Student: What surface does this 79-residue minibinder cover on its target, a nuclear transport factor 2 family protein from an unclassified Massilia?

Target: MPNHVPAEIADAEARLHEAMLASDLTVLDELIDHGLIFTNHLGQVFGKHDDLDTHRSGLLRLARMDPSEMRVVVDGDCAIVSVRVAVAGQFGRSPFSADLRYSRVWRRAPDGAWRLVAAHASEIRAPAP

Starting binder: NKEEKIEFKVRVDGEIYDVTVIIIDDENAEDPDLLEVHMYVGDDVKEFDIPKEVPDSFIKRAPAYAEIWIKDILAKRAQ

The predicted pose of the binder on its target:
Amino acid sequence: MPNHVPAEIADAEARLHEAMLASDLTVLDELIDHGLIFTNHLGQVFGKHDDLDTHRSGLLRLARMDPSEMRVVVDGDCAIVSVRVAVAGQFGRSPFSADLRYSRVWRRAPDGAWRLVAAHASEIRAPAP
Amino acid sequence: NKEEKIEFKVRVDGEIYDVTVIIIDDENAEDPDLLEVHMYVGDDVKEFDIPKEVPDSFIKRAPAYAEIWIKDILAKRAQ
Repeated sequence: MPNHVPAEIADAEARLHEAMLASDLTVLDELIDHGLIFTNHLGQVFGKHDDLDTHRSGLLRLARMDPSEMRVVVDGDCAIVSVRVAVAGQFGRSPFSADLRYSRVWRRAPDGAWRLVAAHASEIRAPAP
Repeated sequence: NKEEKIEFKVRVDGEIYDVTVIIIDDENAEDPDLLEVHMYVGDDVKEFDIPKEVPDSFIKRAPAYAEIWIKDILAKRAQ
């Protein structure tokens, strides 16, 4: 059976990716919690302002984000997402691509809005043929 | 011209690579809002531009980008 993804979590994830692709600072500011802890695949830790600065400055410009293999566990006002994302874009006007798996934690605020409070990236390694 | 040199190590497939990054603020640059970046791994070099206002943000993110670039180098060698 395919995993069920609750509509409001699918919408939050889609809205996050759309905002990243557009470098939409207003939507990113709404979706990302002030206390965000993002850990990349190298173990470096970033916060909300780090993410906003890369979009604001143009250091990062994303051209493609293709999510797949999404799984969601919801417990009250907390949602844990595992999603594979193929990304491509430019870093410092230099093209790049990567295939990553994110673990993301969303929290529903009292106003009903879901905000991203944590994310952790891992590399997708292609299995040996 | 002002130059800043950064050095770090990146692990790819169990191997450690030494990476050198030179960030250049060229007063005669075609676009005064950009800094020129030269990234070196052994005999390979990659040149690109970054926004002038974010050298610290770039420096923090450079190891992740270098890893991607080194993987691309290795993949091309295997072709």

Tutor: It covers a hydrophobic patch, including target Phe46, Leu59, Phe91 and Phe96, bordered by polar residues such as His41, Asp50 and Glu123. The binder lays its helix and the edge of its sheet across it. Every structure and outcome here comes from computation, with nothing measured.

Student: Assume the binder gets glutamine in place of Lys46, tyrosine in place of Phe48 and arginine in place of Ala64. Is binding predicted to drop?

Tutor: Yes, it is predicted to drop sharply, so the starting design remains the current lead. Originally, Lys46 and Phe48 lie by target Ser94, and Ala64 grazes target Asn40, His41 and Leu42. The mutant cannot be placed reliably. Arginine may be too bulky there, but that is a guess.

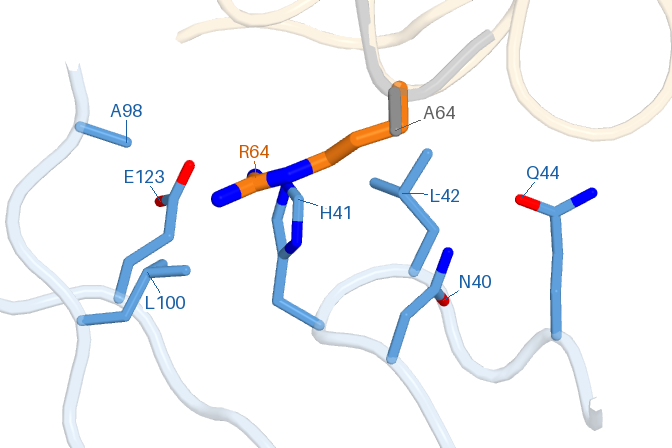
Arginine in place of Ala64, overlaid on the earlier pose near target Asn40, His41 and Leu42, with the old side chain gray, the new orange and target residues blue. The close-ups each come from a single predicted structure, whose polar contacts are dashed; a bond that most other predictions lack is treated as absent in the text.

Student: Is the interaction likely to be reinforced by lysine in place of Tyr40, methionine in place of Lys46 and arginine in place of Glu53?

Tutor: Yes, likely reinforced, and this becomes the current lead. The binder shifts, and its strand residues Met39, Met46 and Phe48 settle against target Phe91, whose ring plausibly suits methionine better than lysine. Arg53 gains contact with target Arg56 despite their like charges, while position 40 still makes no lasting contact. No single mutation can take the credit.

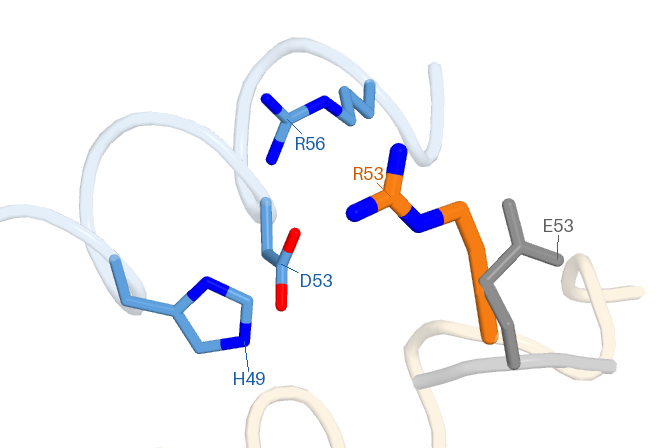
Arginine in place of Glu53 near target Asp53 and Arg56, with the old binder overlaid on the new pose.

Student: Quick sanity check on threonine in place of Lys60 and isoleucine in place of Ala64: gain, loss, or wash?

Tutor: A large predicted loss. Both new helix residues touch target Phe46, but Lys60's salt bridge to target Asp50 and hydrogen bond to the target's Val45 backbone disappear. The extra hydrophobic contact apparently cannot compensate.

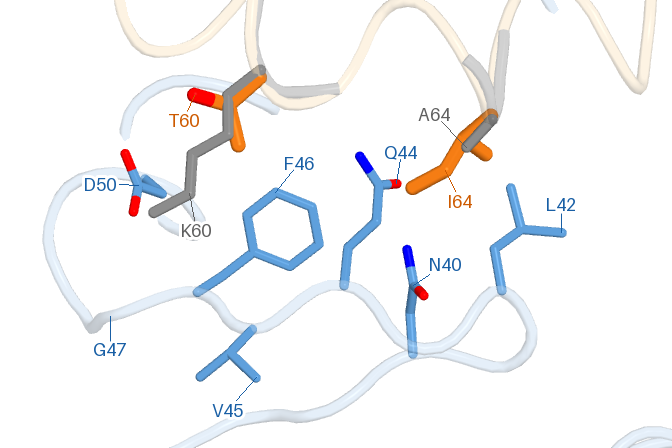
Threonine in place of Lys60 and isoleucine in place of Ala64, near target Val45, Phe46 and Asp50.

Student: Suppose we introduce histidine in place of Arg53, tyrosine in place of Phe58 and asparagine in place of Glu67. Does predicted binding drop?

Tutor: Yes, predicted binding falls steeply. Positions 53 and 58 still meet target Arg56 and Leu59, respectively, but Asn67 loses glutamate's hydrogen bond to target His41. The shorter side chain is my main suspect.

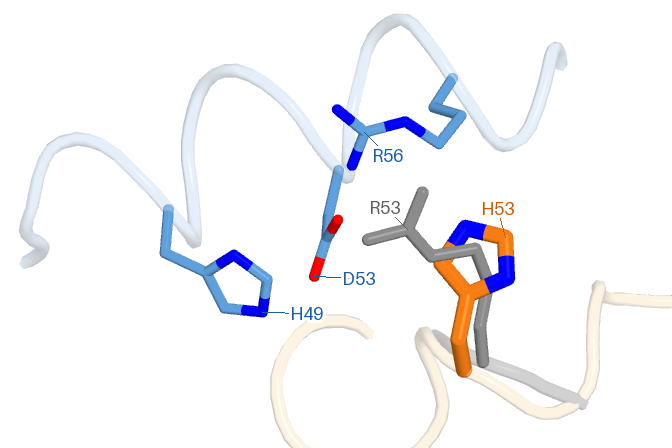
Histidine in place of Arg53, near target His49, Asp53 and Arg56.

Student: Are phenylalanine in place of Met46 and valine in place of Ile50 likely to reinforce the interaction?

Tutor: No, it is likely left about as is, and neither is kept. Phe46 retains target Phe91 and adds Gly92, while the smaller Val50 almost loses target Leu59. These changes along one strand may cancel.

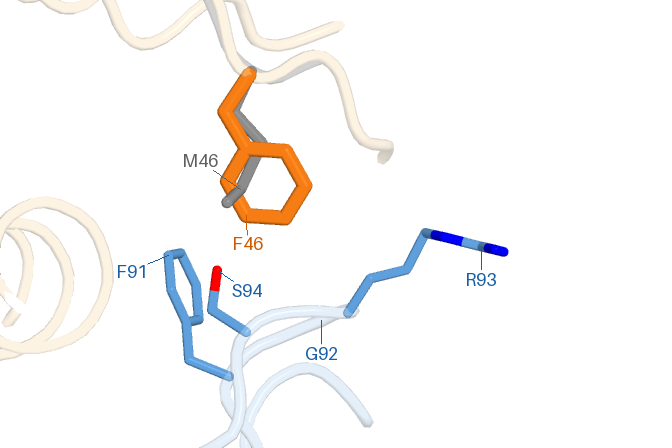
Phenylalanine in place of Met46, near target Phe91 and Gly92.

Student: Lysine in place of Pro63 and lysine in place of Glu67: gain, loss, or wash?

Tutor: A heavy loss, as modelled. Position 63 stays marginal, and Lys67 rests against target Leu42 instead of bonding to His41. Binder Lys71 also loses its salt bridge to target Glu123, so disrupted polar pairing is a plausible cause.

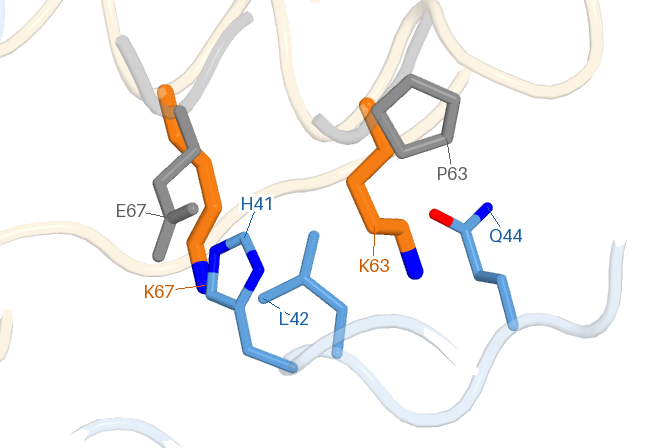
Lysines in place of Pro63 and Glu67, near target His41, Leu42 and Gln44.

Student: Assume tryptophan in place of Phe58 and methionine in place of Ile68. Is binding expected to weaken?

Tutor: Yes, it is expected to weaken. Trp58 keeps target Leu59, and Met68 adds target Leu60 to Phe91 and Phe96. However, binder Ile50 leaves target Leu59, and binder Trp69 leaves target Phe91. The replacements may unsettle their neighbors.

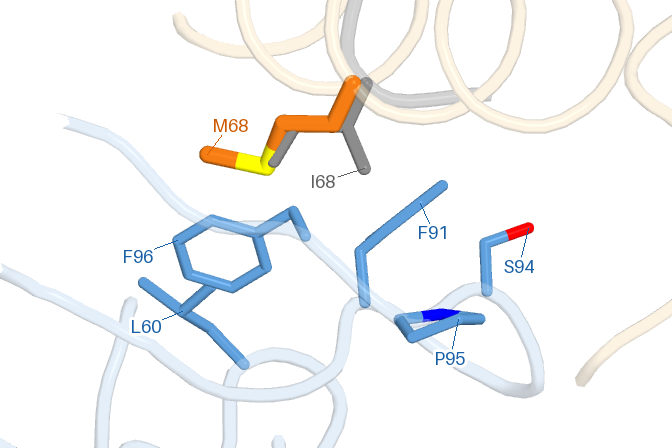
Methionine in place of Ile68, near target Leu60, Phe91 and Phe96.

Student: Would leucine in place of Phe48, leucine in place of Ser57 and methionine in place of Pro63 likely strengthen the interaction?

Tutor: No, it likely stays much the same, and the current lead stands. Binder position 57 trades hydrogen bonds to target Asp50 and Asp53 for broader packing. The pose shifts, Leu48 leaves target Leu59 while keeping Phe91, and Met63 hardly engages. It looks like an even exchange.

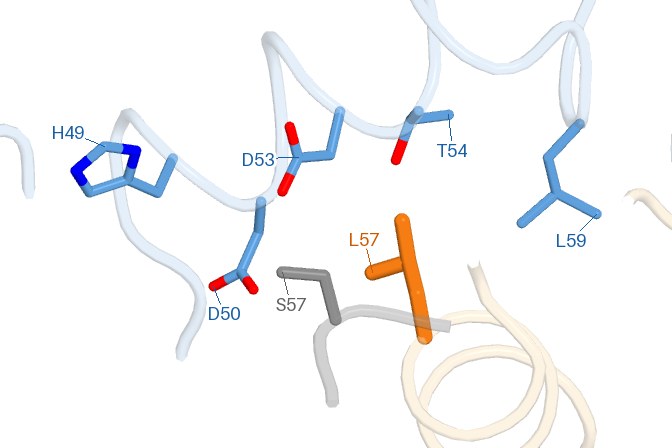
Leucine in place of binder Ser57, near target Asp50, Asp53, Thr54 and Leu59.

Student: Quick check on methionine in place of Phe48 and asparagine in place of Ile50: gain, loss, or wash?

Tutor: A predicted loss. Both strand positions give up target Leu59 and hydrogen-bond to target Arg93 as the binder shifts, while Met39 and Met46 leave target Phe91. The new polar contacts seem a poor substitute for hydrophobic packing.

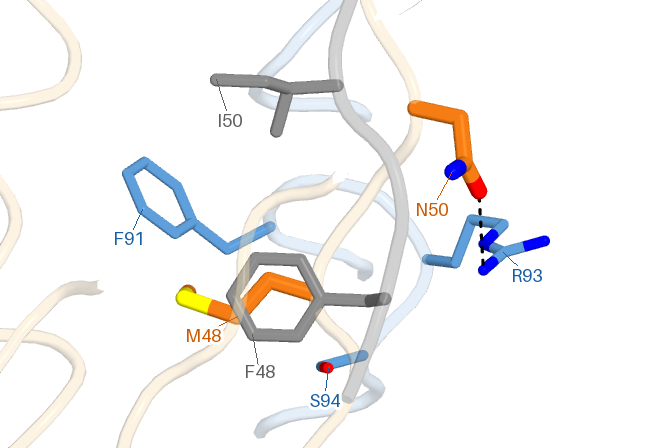
Methionine in place of Phe48 and asparagine in place of Ile50 near target Phe91 and Arg93, with the old binder overlaid on the new pose.

Student: Say we introduce glutamine in place of Met46, arginine in place of Lys71 and glutamate in place of Asp72. Is binding predicted to fall?

Tutor: Yes, it is predicted to fall a long way. Gln46 trades target Phe91 for a hydrogen bond to Ser94, while position 72 loses its own bond to that serine. Arg71 still pairs with target Glu123 but approaches target Arg125, possibly causing repulsion. Binder Phe48 also loses target Leu59 and Phe91.

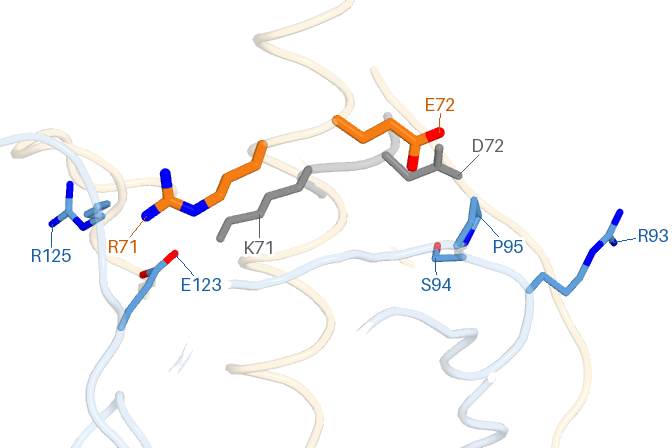
Arginine in place of Lys71 and glutamate in place of Asp72, near target Ser94, Glu123 and Arg125.

Student: Is the interaction likely reinforced by lysine in place of Val54, histidine in place of Tyr65 and methionine in place of Ile68?

Tutor: No, likely badly undermined. Lys54 turns a contact with target Asp53 into a salt bridge, and His65 bonds to the backbone of target Phe91. Yet binder positions 39, 46, 48 and 68 all stop packing against that phenylalanine, which probably matters more.

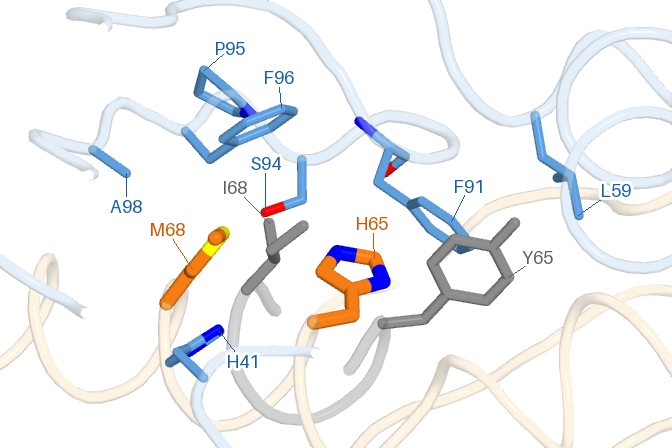
Histidine in place of Tyr65 and methionine in place of Ile68, near target Phe91, Ser94 and Phe96.

Student: Glutamate in place of Arg53, phenylalanine in place of Arg61 and asparagine in place of Tyr65: gain, loss, or wash?

Tutor: A computed loss. Position 53 lets go of target Arg56. Phe61 still touches target Phe46 and Thr54 but lacks arginine's salt bridge to target Asp51. Asn65 keeps target Phe91, though it offers less nonpolar surface than tyrosine. Any of these could contribute.

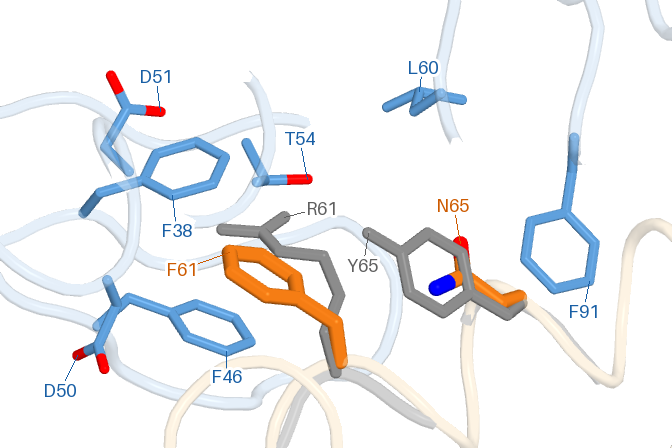
Phenylalanine in place of Arg61 and asparagine in place of Tyr65, near target Phe46, Asp51, Thr54 and Phe91.

Student: Assume glutamine in place of Met46, tyrosine in place of Asp49 and asparagine in place of Arg53. Is binding predicted to drop?

Tutor: No, it is predicted to stay about level, and the current lead holds. Positions 46 and 53 loosen from target Phe91 and Arg56, respectively, and position 49 still only brushes target Leu59. Binder Val54 picks up target Arg56, perhaps compensating.

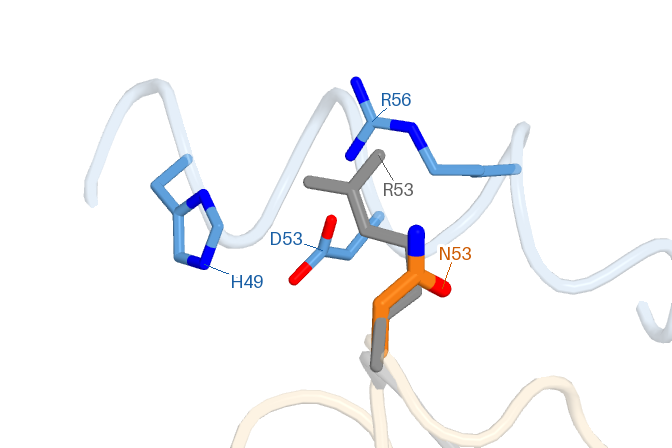
Asparagine in place of Arg53, near target Asp53 and Arg56.

Student: Are histidine in place of Pro55 and methionine in place of Arg61 likely to reinforce the interaction?

Tutor: Yes, likely reinforced, and both enter the current lead. Position 55 has no stable target contact before or after. Met61 keeps target Phe46 but gives up arginine's bonds to target Asp51 and Thr54, while binder Val54 gains target Ser57. Methionine may suit the aromatic patch, but the contacts don't fully explain the gain.

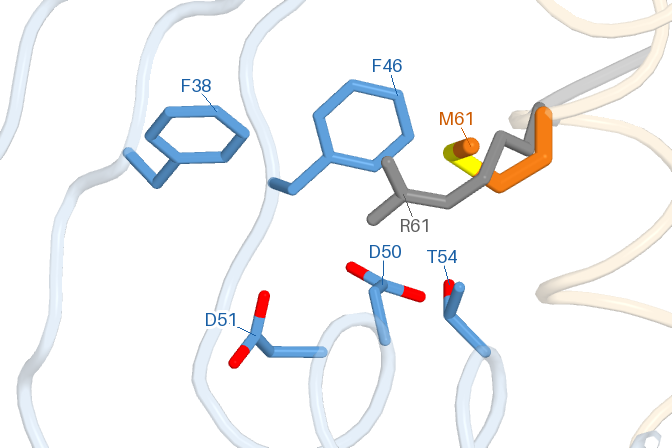
Methionine in place of Arg61, near target Phe46, Asp51 and Thr54.

Student: Quick check on leucine in place of Phe48, valine in place of Tyr65 and histidine in place of Asp72: gain, loss, or wash?

Tutor: A large predicted loss. Leu48 loses its hold on target Leu59 and Phe91. Val65 keeps target Phe91 but misses Leu59 and Leu60, which tyrosine reaches. His72 swaps the hydrogen bond to target Ser94 for contact with Pro95. The smaller side chains probably leave the patch poorly covered.

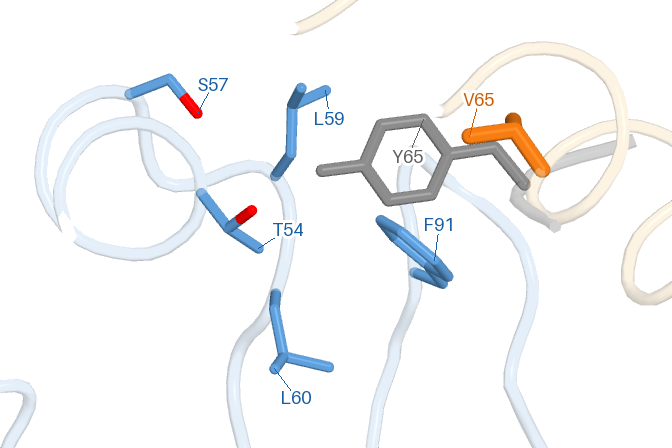
Valine in place of Tyr65, near target Leu59, Leu60 and Phe91.

Student: Suppose tyrosine in place of Met46, leucine in place of Ile50 and tryptophan in place of Pro63. Is binding predicted to drop?

Tutor: Yes, predicted to drop. Tyr46 adds hydrogen bonds to target Phe91, Arg93 and Ser94, and Trp63 rests on target Leu42 and Gln44, which proline only skims. But Leu50 slips from target Leu59, and binder Met39 from target Phe91. Those losses may outweigh the additions.

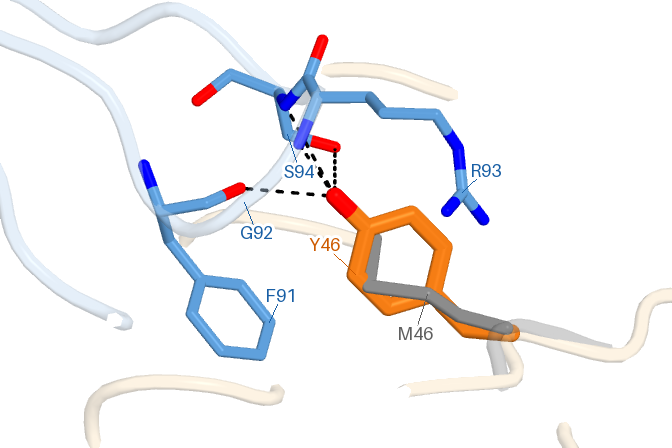
Tyrosine in place of Met46, near target Phe91, Arg93 and Ser94.

Student: Which design comes out best overall?

Tutor: The one carrying Lys40, Met46, Arg53, His55 and Met61. It is predicted to be far better than the start, with a confidently modelled interface.

Its sequence: NKEEKIEFKVRVDGEIYDVTVIIIDDENAEDPDLLEVHMKVGDDVMEFDIPKRVHDSFIKMAPAYAEIWIKDILAKRAQ

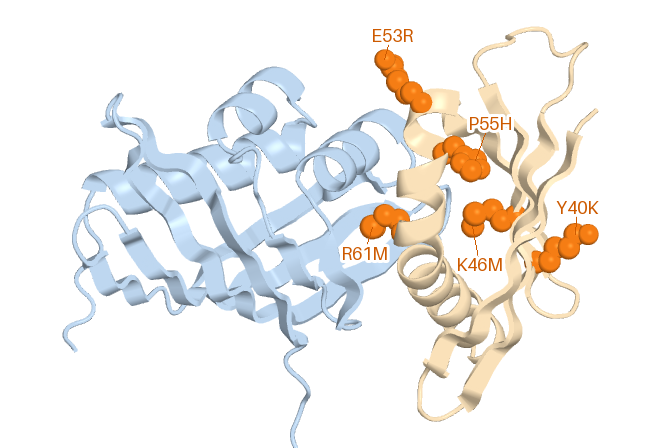
The final complex, with the target pale blue, the binder pale orange and side chains that differ from the start as orange spheres.

Student: So what does this target want from a binder?

Tutor: The predictions favor hydrophobic cover over target Leu59, Phe91 and Phe96. The binder's strands supply Met39, Met46, Phe48 and Ile50, and its helix supplies Phe58, Tyr65, Ile68 and Trp69, with Met61 on target Phe46. Around that core, they favor matched polar partners: Lys60 for target Asp50, Glu67 for target His41, Lys71 for target Glu123 and Asp72 for target Ser94. Binder positions 46, 48, 50, 53 and 57 tolerate some substitutions.

They disfavor shrinking Tyr65, removing Glu67's hydrogen bond or Lys60's salt bridge, and trading core packing for new polar contacts. Since every mutant combines mutations, each preference for a single position remains an inference.